The target is the antitoxin SocA-like Panacea domain-containing protein from Enterobacterales.

Target sequence: MYSPVQVANRFVMLGNQHQNPLTHMQLQKLTYIAHGYYLAFTGRPLLNEFVSAWKYGPVIPGMYDAFKNYGNKPVASPAMAPQGMTPMDPQADSVIGAVYQYYGNKDGIELSTLTHMPGTPWSQAYTGLSSTIIPNEIIKSYYNALITNQQACQGL

Starting binder sequence: QRSFFRSAAFLRLAARYYRRIIREVRRELRRARRRGDRAETRRAEIQLHYARGALDYAREKLRRLR

Co-folded model of the target and the binder:
Amino acid sequence: MYSPVQVANRFVMLGNQHQNPLTHMQLQKLTYIAHGYYLAFTGRPLLNEFVSAWKYGPVIPGMYDAFKNYGNKPVASPAMAPQGMTPMDPQADSVIGAVYQYYGNKDGIELSTLTHMPGTPWSQAYTGLSSTIIPNEIIKSYYNALITNQQACQGL
Amino acid sequence: QRSFFRSAAFLRLAARYYRRIIREVRRELRRARRRGDRAETRRAEIQLHYARGALDYAREKLRRLR
């Protein structure tokens, strides 16, 4: 498991490497999506923190302070990572890279809509209370279904 | 236009949606502050940061479509 800031920093580096600097809003949604695919592929959480089910949508509160000062502007550089974090393994890097490839060119409003629509893990968990989290099992089941449908479309 | 998510119609809907979110969360923030609920206050402030950012983005994109 990794801190949300560590995962978000990998997206910051990928965006800058591809001359596509990402906003704080994009980083929130890309980090959440990566957590979903990692749960589906490995059965284990990517993030060491829960995703909240807020009125705004799915939010990872633990990465807010690291990037809040950018406002709406693209994030220029990685934030300071928490000390003692586990080095990121190649499987986590592979999932983050794939998520960047498929989602990294979508803006924050599109990413927010895709993660906030009826049928998403957010909609299944939402109570109206700001203390509500999205259980990892609901996230895993949703992203497993996405992967299975993609494989069925490619299969015989 | 190449994408529905970049259309003026979608951006107007998004702007209206985020204005409603901001209004509702501001009410939640006021209540949380009156109760002295620091955790709820922080969660409302974070939500306002993101919702205001989304609204500003939608308005800027609409302005550039003219």

All complexes described here were computed models, and all binding outcomes were predictions, not measurements.

## Mutant 1: Ile21→Leu

Ile21, on the binder's first helix, packed against target Lys55. With leucine in its place, predicted binding was essentially unchanged, and the parent sequence was kept. Leu21 reached both Lys55 and Tyr56 in the target loop, while binder Tyr17 lost its hydrogen bond to target His116. The position appeared to accept either branched hydrocarbon.

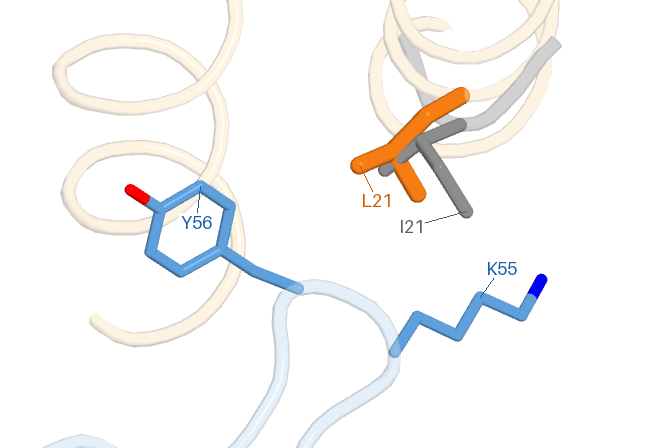
Ile21→Leu beside target Lys55 and Tyr56, with the old side chain in gray, the new one in orange and target residues in blue. Throughout, dashed lines are the polar contacts of just the one model drawn; only those that persist from model to model count as bonds in the text.

## Mutant 2: Tyr18→Trp

Tyr18 of the first helix lay against target Tyr56 and hydrogen-bonded to target Ser112. The tryptophan mutant underperformed badly in silico and was discarded. No reliable binding geometry emerged, so its contacts could not be read. The larger indole may have been too bulky for the space between the target's loop and helix.

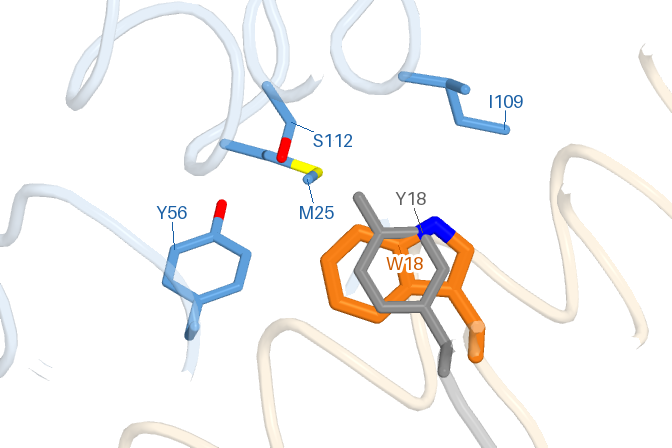
Tyr18→Trp with target Met25, Tyr56, Ile109 and Ser112.

## Mutant 3: Ile21→Met

This mutation put a flexible, unbranched side chain where isoleucine met target Lys55. The modelled interaction became weaker, and the parent sequence stood. Met21 touched target Tyr56 instead of Lys55, while binder Tyr18 left Tyr56 and binder Tyr17 left target His116. Unlike leucine, methionine seemed to gain its new contact at the cost of existing packing along the helix.

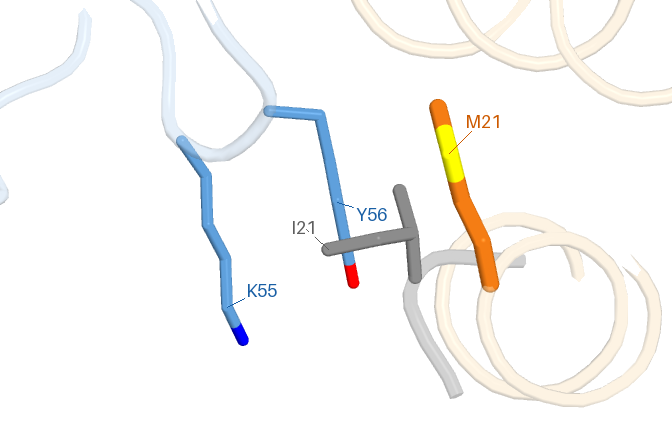
Ile21→Met near target Lys55 and Tyr56.

## Mutant 4: Ile46→Phe

On the binder's second helix, Ile46 rested against the rings of target Trp54 and Tyr64. Phenylalanine had a strongly negative predicted effect and was not retained. The mutant could not be placed on the target with confidence. Although an aromatic patch might seem to invite another ring, this one probably had room only for something more compact.

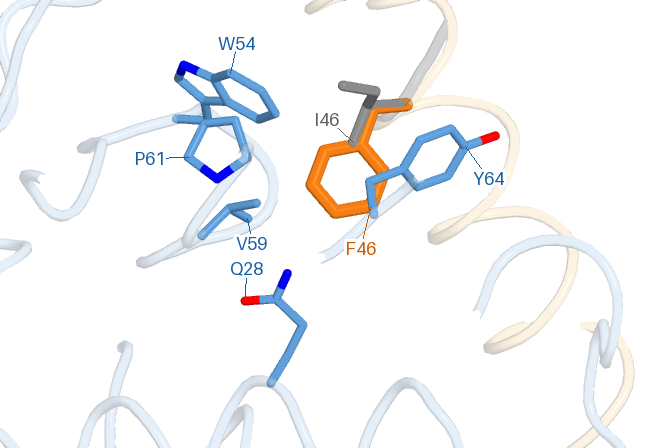
Ile46→Phe, overlaid on the parent's pose, with target Gln28, Trp54, Val59, Pro61 and Tyr64.

## Mutant 5: Tyr57→Ile

Tyr57, further along the second helix, hydrogen-bonded to target Asp107 and packed against both it and target Ile109. The isoleucine mutant performed on a par with the parent sequence in silico and was not adopted. Ile57 kept only the Ile109 contact, but binder Lys61 formed a salt bridge with Asp107, which may have compensated for the missing hydroxyl.

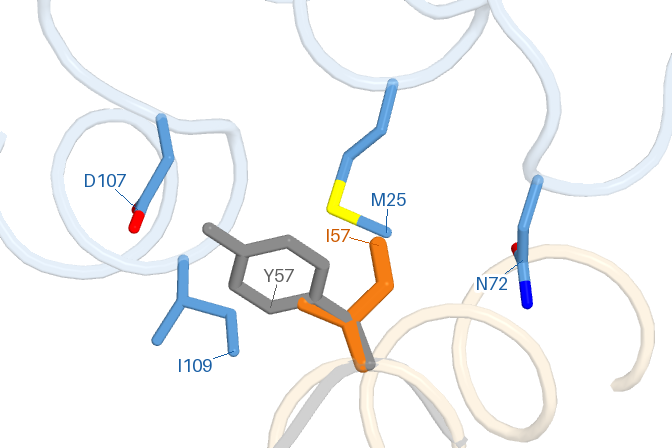
Tyr57→Ile with target Met25, Asn72, Asp107 and Ile109.

## Mutant 6: Phe5→Trp/Ile21→Arg/Tyr50→Leu/Tyr57→Arg

In the parent sequence, Phe5 touched target Glu110 and Thr113, Ile21 met target Lys55, and Tyr57 engaged target Asp107 and Ile109. Tyr50, on the second helix, sat among target His24, Gln28, Tyr56, Val59 and Tyr64, hydrogen-bonding to the first two. The modelled interaction became far weaker, and the mutant was dropped. It yielded no dependable complex. Removing the ring at position 50 or placing arginine beside Lys55 could each have been costly, but their effects could not be separated.

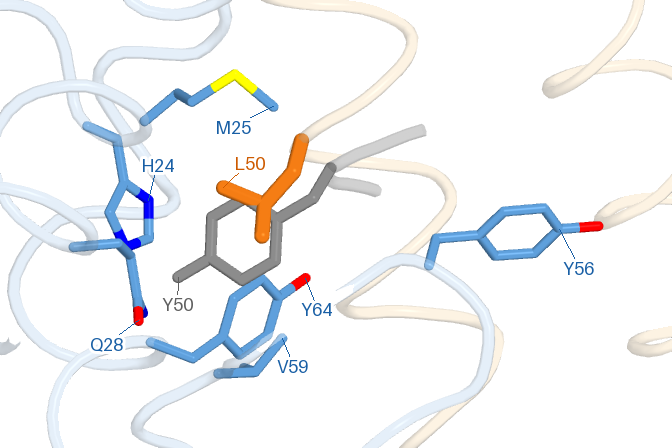
Tyr50→Leu among target His24, Met25, Gln28, Tyr56, Val59 and Tyr64.

## Mutant 7: Glu28→Gln/Arg42→His/Arg43→Phe/Tyr50→Asp

Binder Glu28 and Arg42 formed salt bridges with target Lys55 and Asp65, respectively. Arg43 lay against target Trp54, Ser130 and Ser131, hydrogen-bonding to Ser130, and Tyr50 filled the pocket by target His24 and Gln28. The predicted effect was severely negative, so the parent sequence remained. The binding mode was unresolved. The mutations removed charge partners and put a carboxylate into a largely aromatic pocket, all plausible liabilities, though none was tested alone.

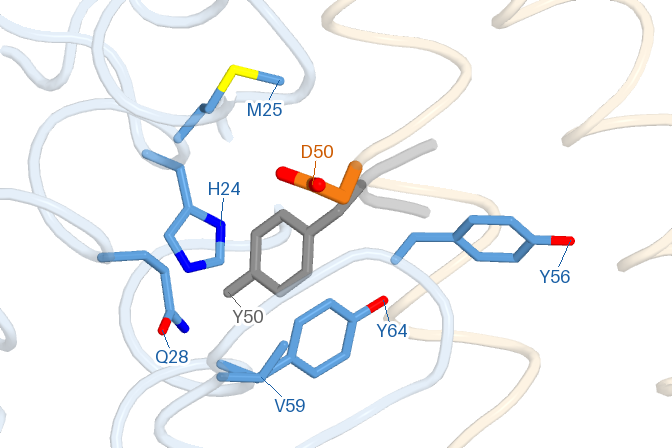
Tyr50→Asp with target His24, Met25, Gln28, Tyr56, Val59 and Tyr64.

## Mutant 8: Glu24→Arg/Glu40→Tyr/Ile46→Met/Ala58→Val

Binder Glu24 contacted target Lys55, and Ile46 packed on target Trp54 and Tyr64. Glu40 and Ala58 only grazed target Ser130 and Ile109, respectively. This mutant fell far short of the parent sequence in silico and was set aside. With no trustworthy model of the complex, the cause stayed open. Repulsion between Arg24 and Lys55 was one candidate, and a poorer fit at position 46 another.

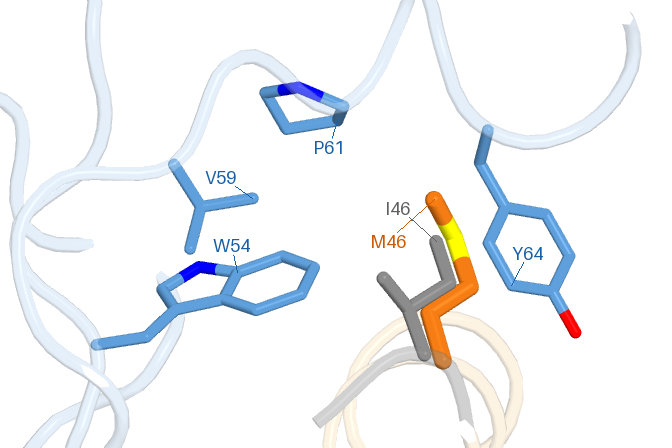
Ile46→Met with target Trp54, Val59, Pro61 and Tyr64.

## Mutant 9: Tyr57→Leu

Leucine replaced the tyrosine that hydrogen-bonded to target Asp107 and leaned on target Ile109. The modelled interaction became stronger, and this mutant became the parent sequence. Leu57 packed against both target residues, while binder Lys61 lay against Asp107 and formed a salt bridge with it. That bridge had also appeared with isoleucine, so it was unlikely to explain the gain alone. Leucine's fuller packing and greater helix propensity may have made the difference.

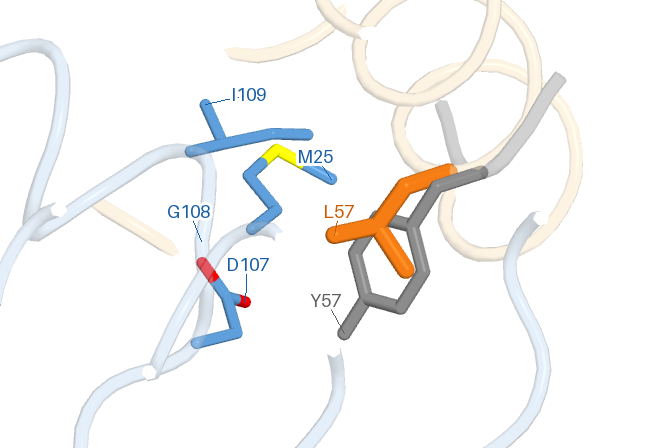
Tyr57→Leu with target Met25, Asp107, Gly108 and Ile109.

## Mutant 10: Arg43→Glu

Arg43 of the second helix packed on target Trp54, Ser130 and Ser131 and hydrogen-bonded to Ser130. Reversing its charge had a neutral predicted effect, and arginine was kept. Glu43 still touched Trp54 and Ser130, and it hydrogen-bonded to Trp54 and the Ser131 backbone. Because these partners were uncharged, a polar side chain of either sign could apparently serve.

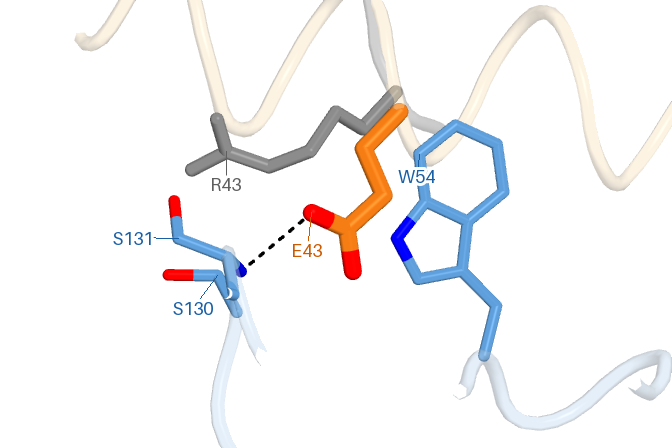
Arg43→Glu beside target Trp54, Ser130 and Ser131.

## Mutant 11: Ala51→Lys

Ala51, on the second helix, made only glancing contact with target Tyr56. The lysine mutant underperformed by a wide margin in silico and was rejected. Lys51 packed on Tyr56 and hydrogen-bonded to its backbone, but binder Tyr17 came away from target His116 and binder Phe10 from target Thr113. The long side chain may have acted as a wedge, shifting the first helix off the target's helix.

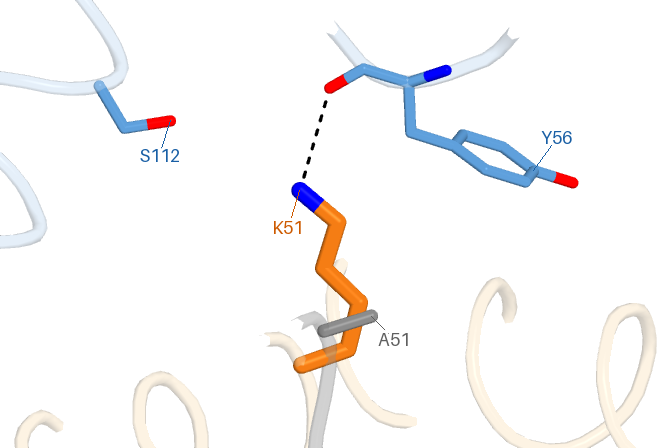
Ala51→Lys with target Tyr56 and Ser112.

## Mutant 12: Tyr18→Leu/Ile46→Glu/His49→Thr/Ala58→Val

Binder Tyr18 engaged target Tyr56 and Ser112, and Ile46 met target Trp54 and Tyr64. His49 of the second helix lay against target Tyr64, Lys68 and Gly71, while Ala58 brushed target Ile109. Together the mutations had a large negative predicted effect, and none was carried forward. No convincing complex was obtained. A charge against the Trp54 and Tyr64 rings was a plausible cause, but so was the loss of ring packing at positions 18 and 49.

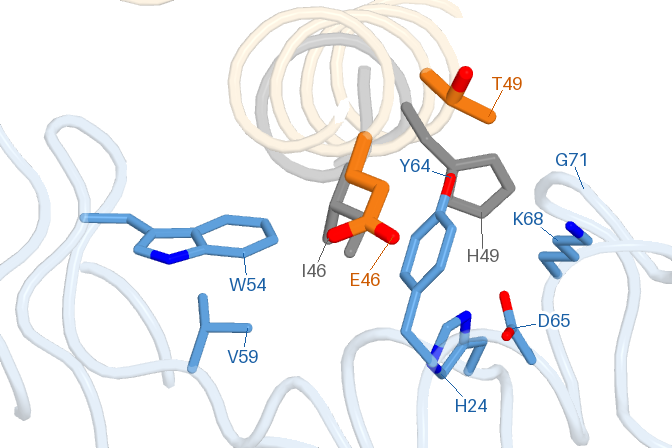
Ile46→Glu and His49→Thr with target His24, Trp54, Val59, Tyr64, Asp65, Lys68 and Gly71.

## Mutant 13: Glu24→Ile

Glu24 of the first helix lay against target Lys55. Isoleucine weakened the modelled interaction, leaving the parent sequence in place. Ile24 scarcely reached Lys55 or target Tyr56, and binder Tyr17 and Phe10 again lost their hold on target His116 and Thr113, respectively. An acidic side chain probably suited the neighboring lysine better than a short hydrocarbon did.

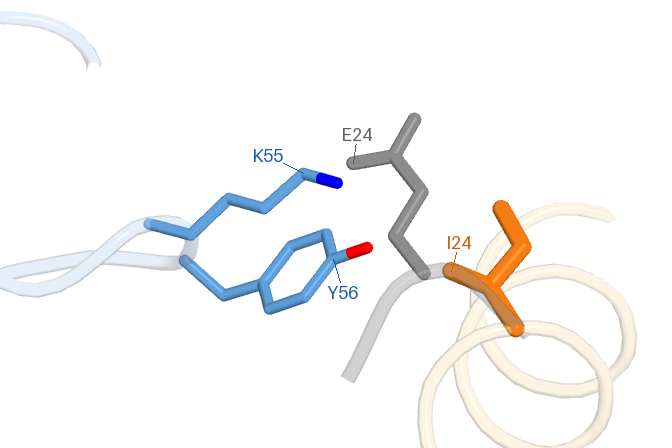
Glu24→Ile near target Lys55 and Tyr56.

## Mutant 14: Leu11→Tyr

Leu11, early in the first helix, was at the limit of contact with target Ile109. The tyrosine mutant outperformed the parent sequence in silico and replaced it. Tyr11 packed on Ile109 and target Asp107 and hydrogen-bonded to the latter. Nearby, target Glu110 gained a salt bridge with binder Arg6 and packing from binder Phe10. Tyrosine seemed well matched to this mixed surface, offering a ring to the hydrocarbon and a hydroxyl to the acid.

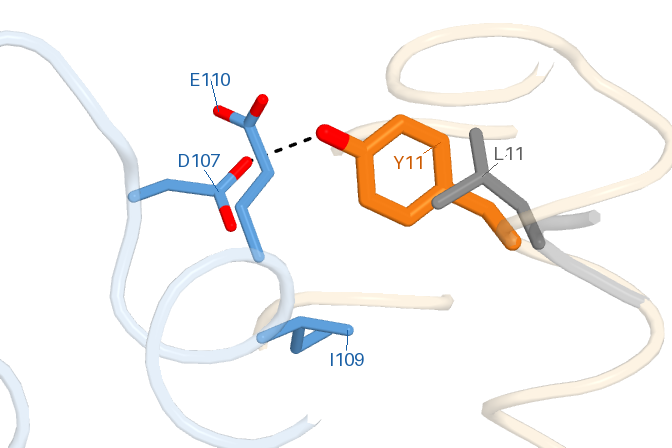
Leu11→Tyr with target Asp107, Ile109 and Glu110.

## Mutant 15: Arg42→Tyr

Arg42, on the second helix, formed a salt bridge with target Asp65. The predicted effect of tyrosine was negative, and arginine stayed. Tyr42 hydrogen-bonded to Asp65 and packed on target Tyr64, but binder Phe10, Tyr17 and Tyr18 lost packing with target Glu110, His116 and Tyr56, respectively. A neutral hydrogen bond was probably a poor substitute for the charge pair.

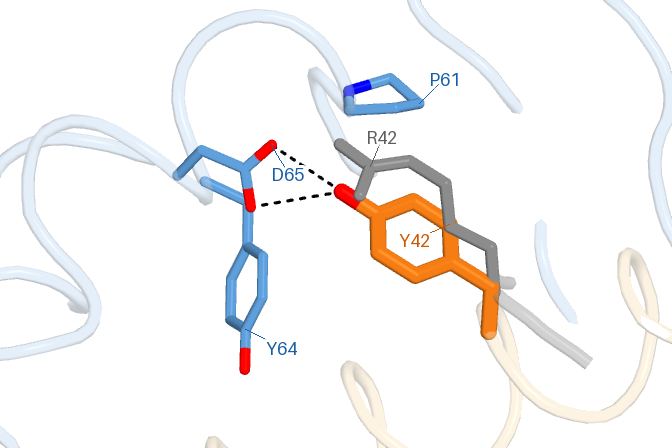
Arg42→Tyr with target Pro61, Tyr64 and Asp65.

## Mutant 16: Arg43→Glu

This charge reversal was repeated in the parent sequence that now carried Tyr11, where Arg43 touched target Trp54 and hydrogen-bonded to target Ser130. The modelled interaction was about as strong as before, and the mutation was not taken up. Glu43 preserved the packing on both residues and hydrogen-bonded to target Ser131 instead, again suggesting indifference to charge.

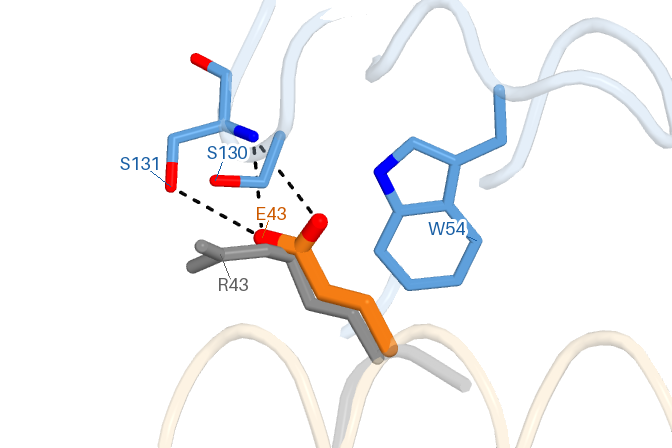
Arg43→Glu in the Tyr11 background, with target Trp54, Ser130 and Ser131.

## Mutant 17: Ser7→Ala/Ile21→Leu/His49→Tyr/Tyr50→Phe

Binder Ser7 had no persistent target contact, Ile21 met target Lys55, and His49 lay against target Tyr64 and Lys68. Tyr50 hydrogen-bonded to target His24 and Gln28 and also packed on target Tyr56 and Tyr64. The predicted effect was positive, and all four mutations entered the parent sequence.

Tyr49 kept the histidine's packing and extended it to target His24 and Gly71, hydrogen-bonding to His24 and to the backbone of Lys68 and Gly71. Phe50 gave up the hydroxyl's bonds but stayed in the pocket and touched target Met25. Leu21 added target Tyr56, while Ala7 made no lasting contact. Binder Tyr17 and Tyr18 lost their hydrogen bonds to target His116 and Ser112. Tyr49 may have taken over the polar role of Tyr50, but no single mutation could be credited, and Ile21→Leu alone had been neutral in the starting design.

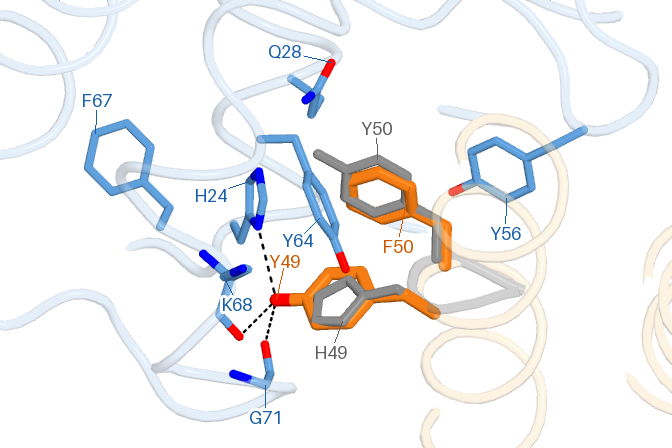
His49→Tyr and Tyr50→Phe with target His24, Gln28, Tyr56, Tyr64, Phe67, Lys68 and Gly71.

## What the predictions favored

The best design carried Ser7→Ala/Leu11→Tyr/Ile21→Leu/His49→Tyr/Tyr50→Phe/Tyr57→Leu. It far outperformed the starting binder in silico, and its interface was modelled with confidence.

Best binder sequence: QRSFFRAAAFYRLAARYYRRLIREVRRELRRARRRGDRAETRRAEIQLYFARGALDLAREKLRRLR

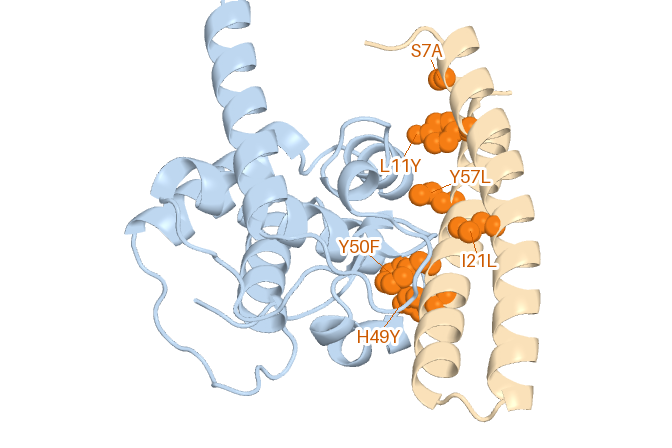
The whole final complex, with the target in pale blue, the binder in pale orange and side chains that differ from the start as orange spheres.

On the binder's second helix, the predictions favored compact isoleucine at position 46 against target Trp54 and Tyr64, an aromatic ring at 50 in the pocket by target His24, Met25 and Tyr56, and small alanine at 51. Tyrosine at 49, paired with phenylalanine at 50, supplied hydrogen bonds to the pocket's rim. Binder Gln47, never varied, bonded to the backbone of target Lys55 and Tyr56.

The target's Asp107 and Ile109 patch was best served by binder Tyr11 and Leu57, with Lys61 pairing with the acid. Elsewhere on the first helix, the models favored Tyr18 against target Tyr56 and a branched hydrocarbon at 21. Binder Tyr17 packing on target His116 was lost in several underperforming mutants, whereas its hydrogen bond appeared dispensable. At the edges, binder Glu24 and Glu28 complemented target Lys55 and binder Arg42 paired with target Asp65, while position 43 accepted either charge.

The predictions argued against tryptophan at 18, methionine at 21, phenylalanine at 46, lysine at 51, and uncharged replacements at 24 and 42. Above all, they favored side chains that added contacts while leaving both helices seated on the target.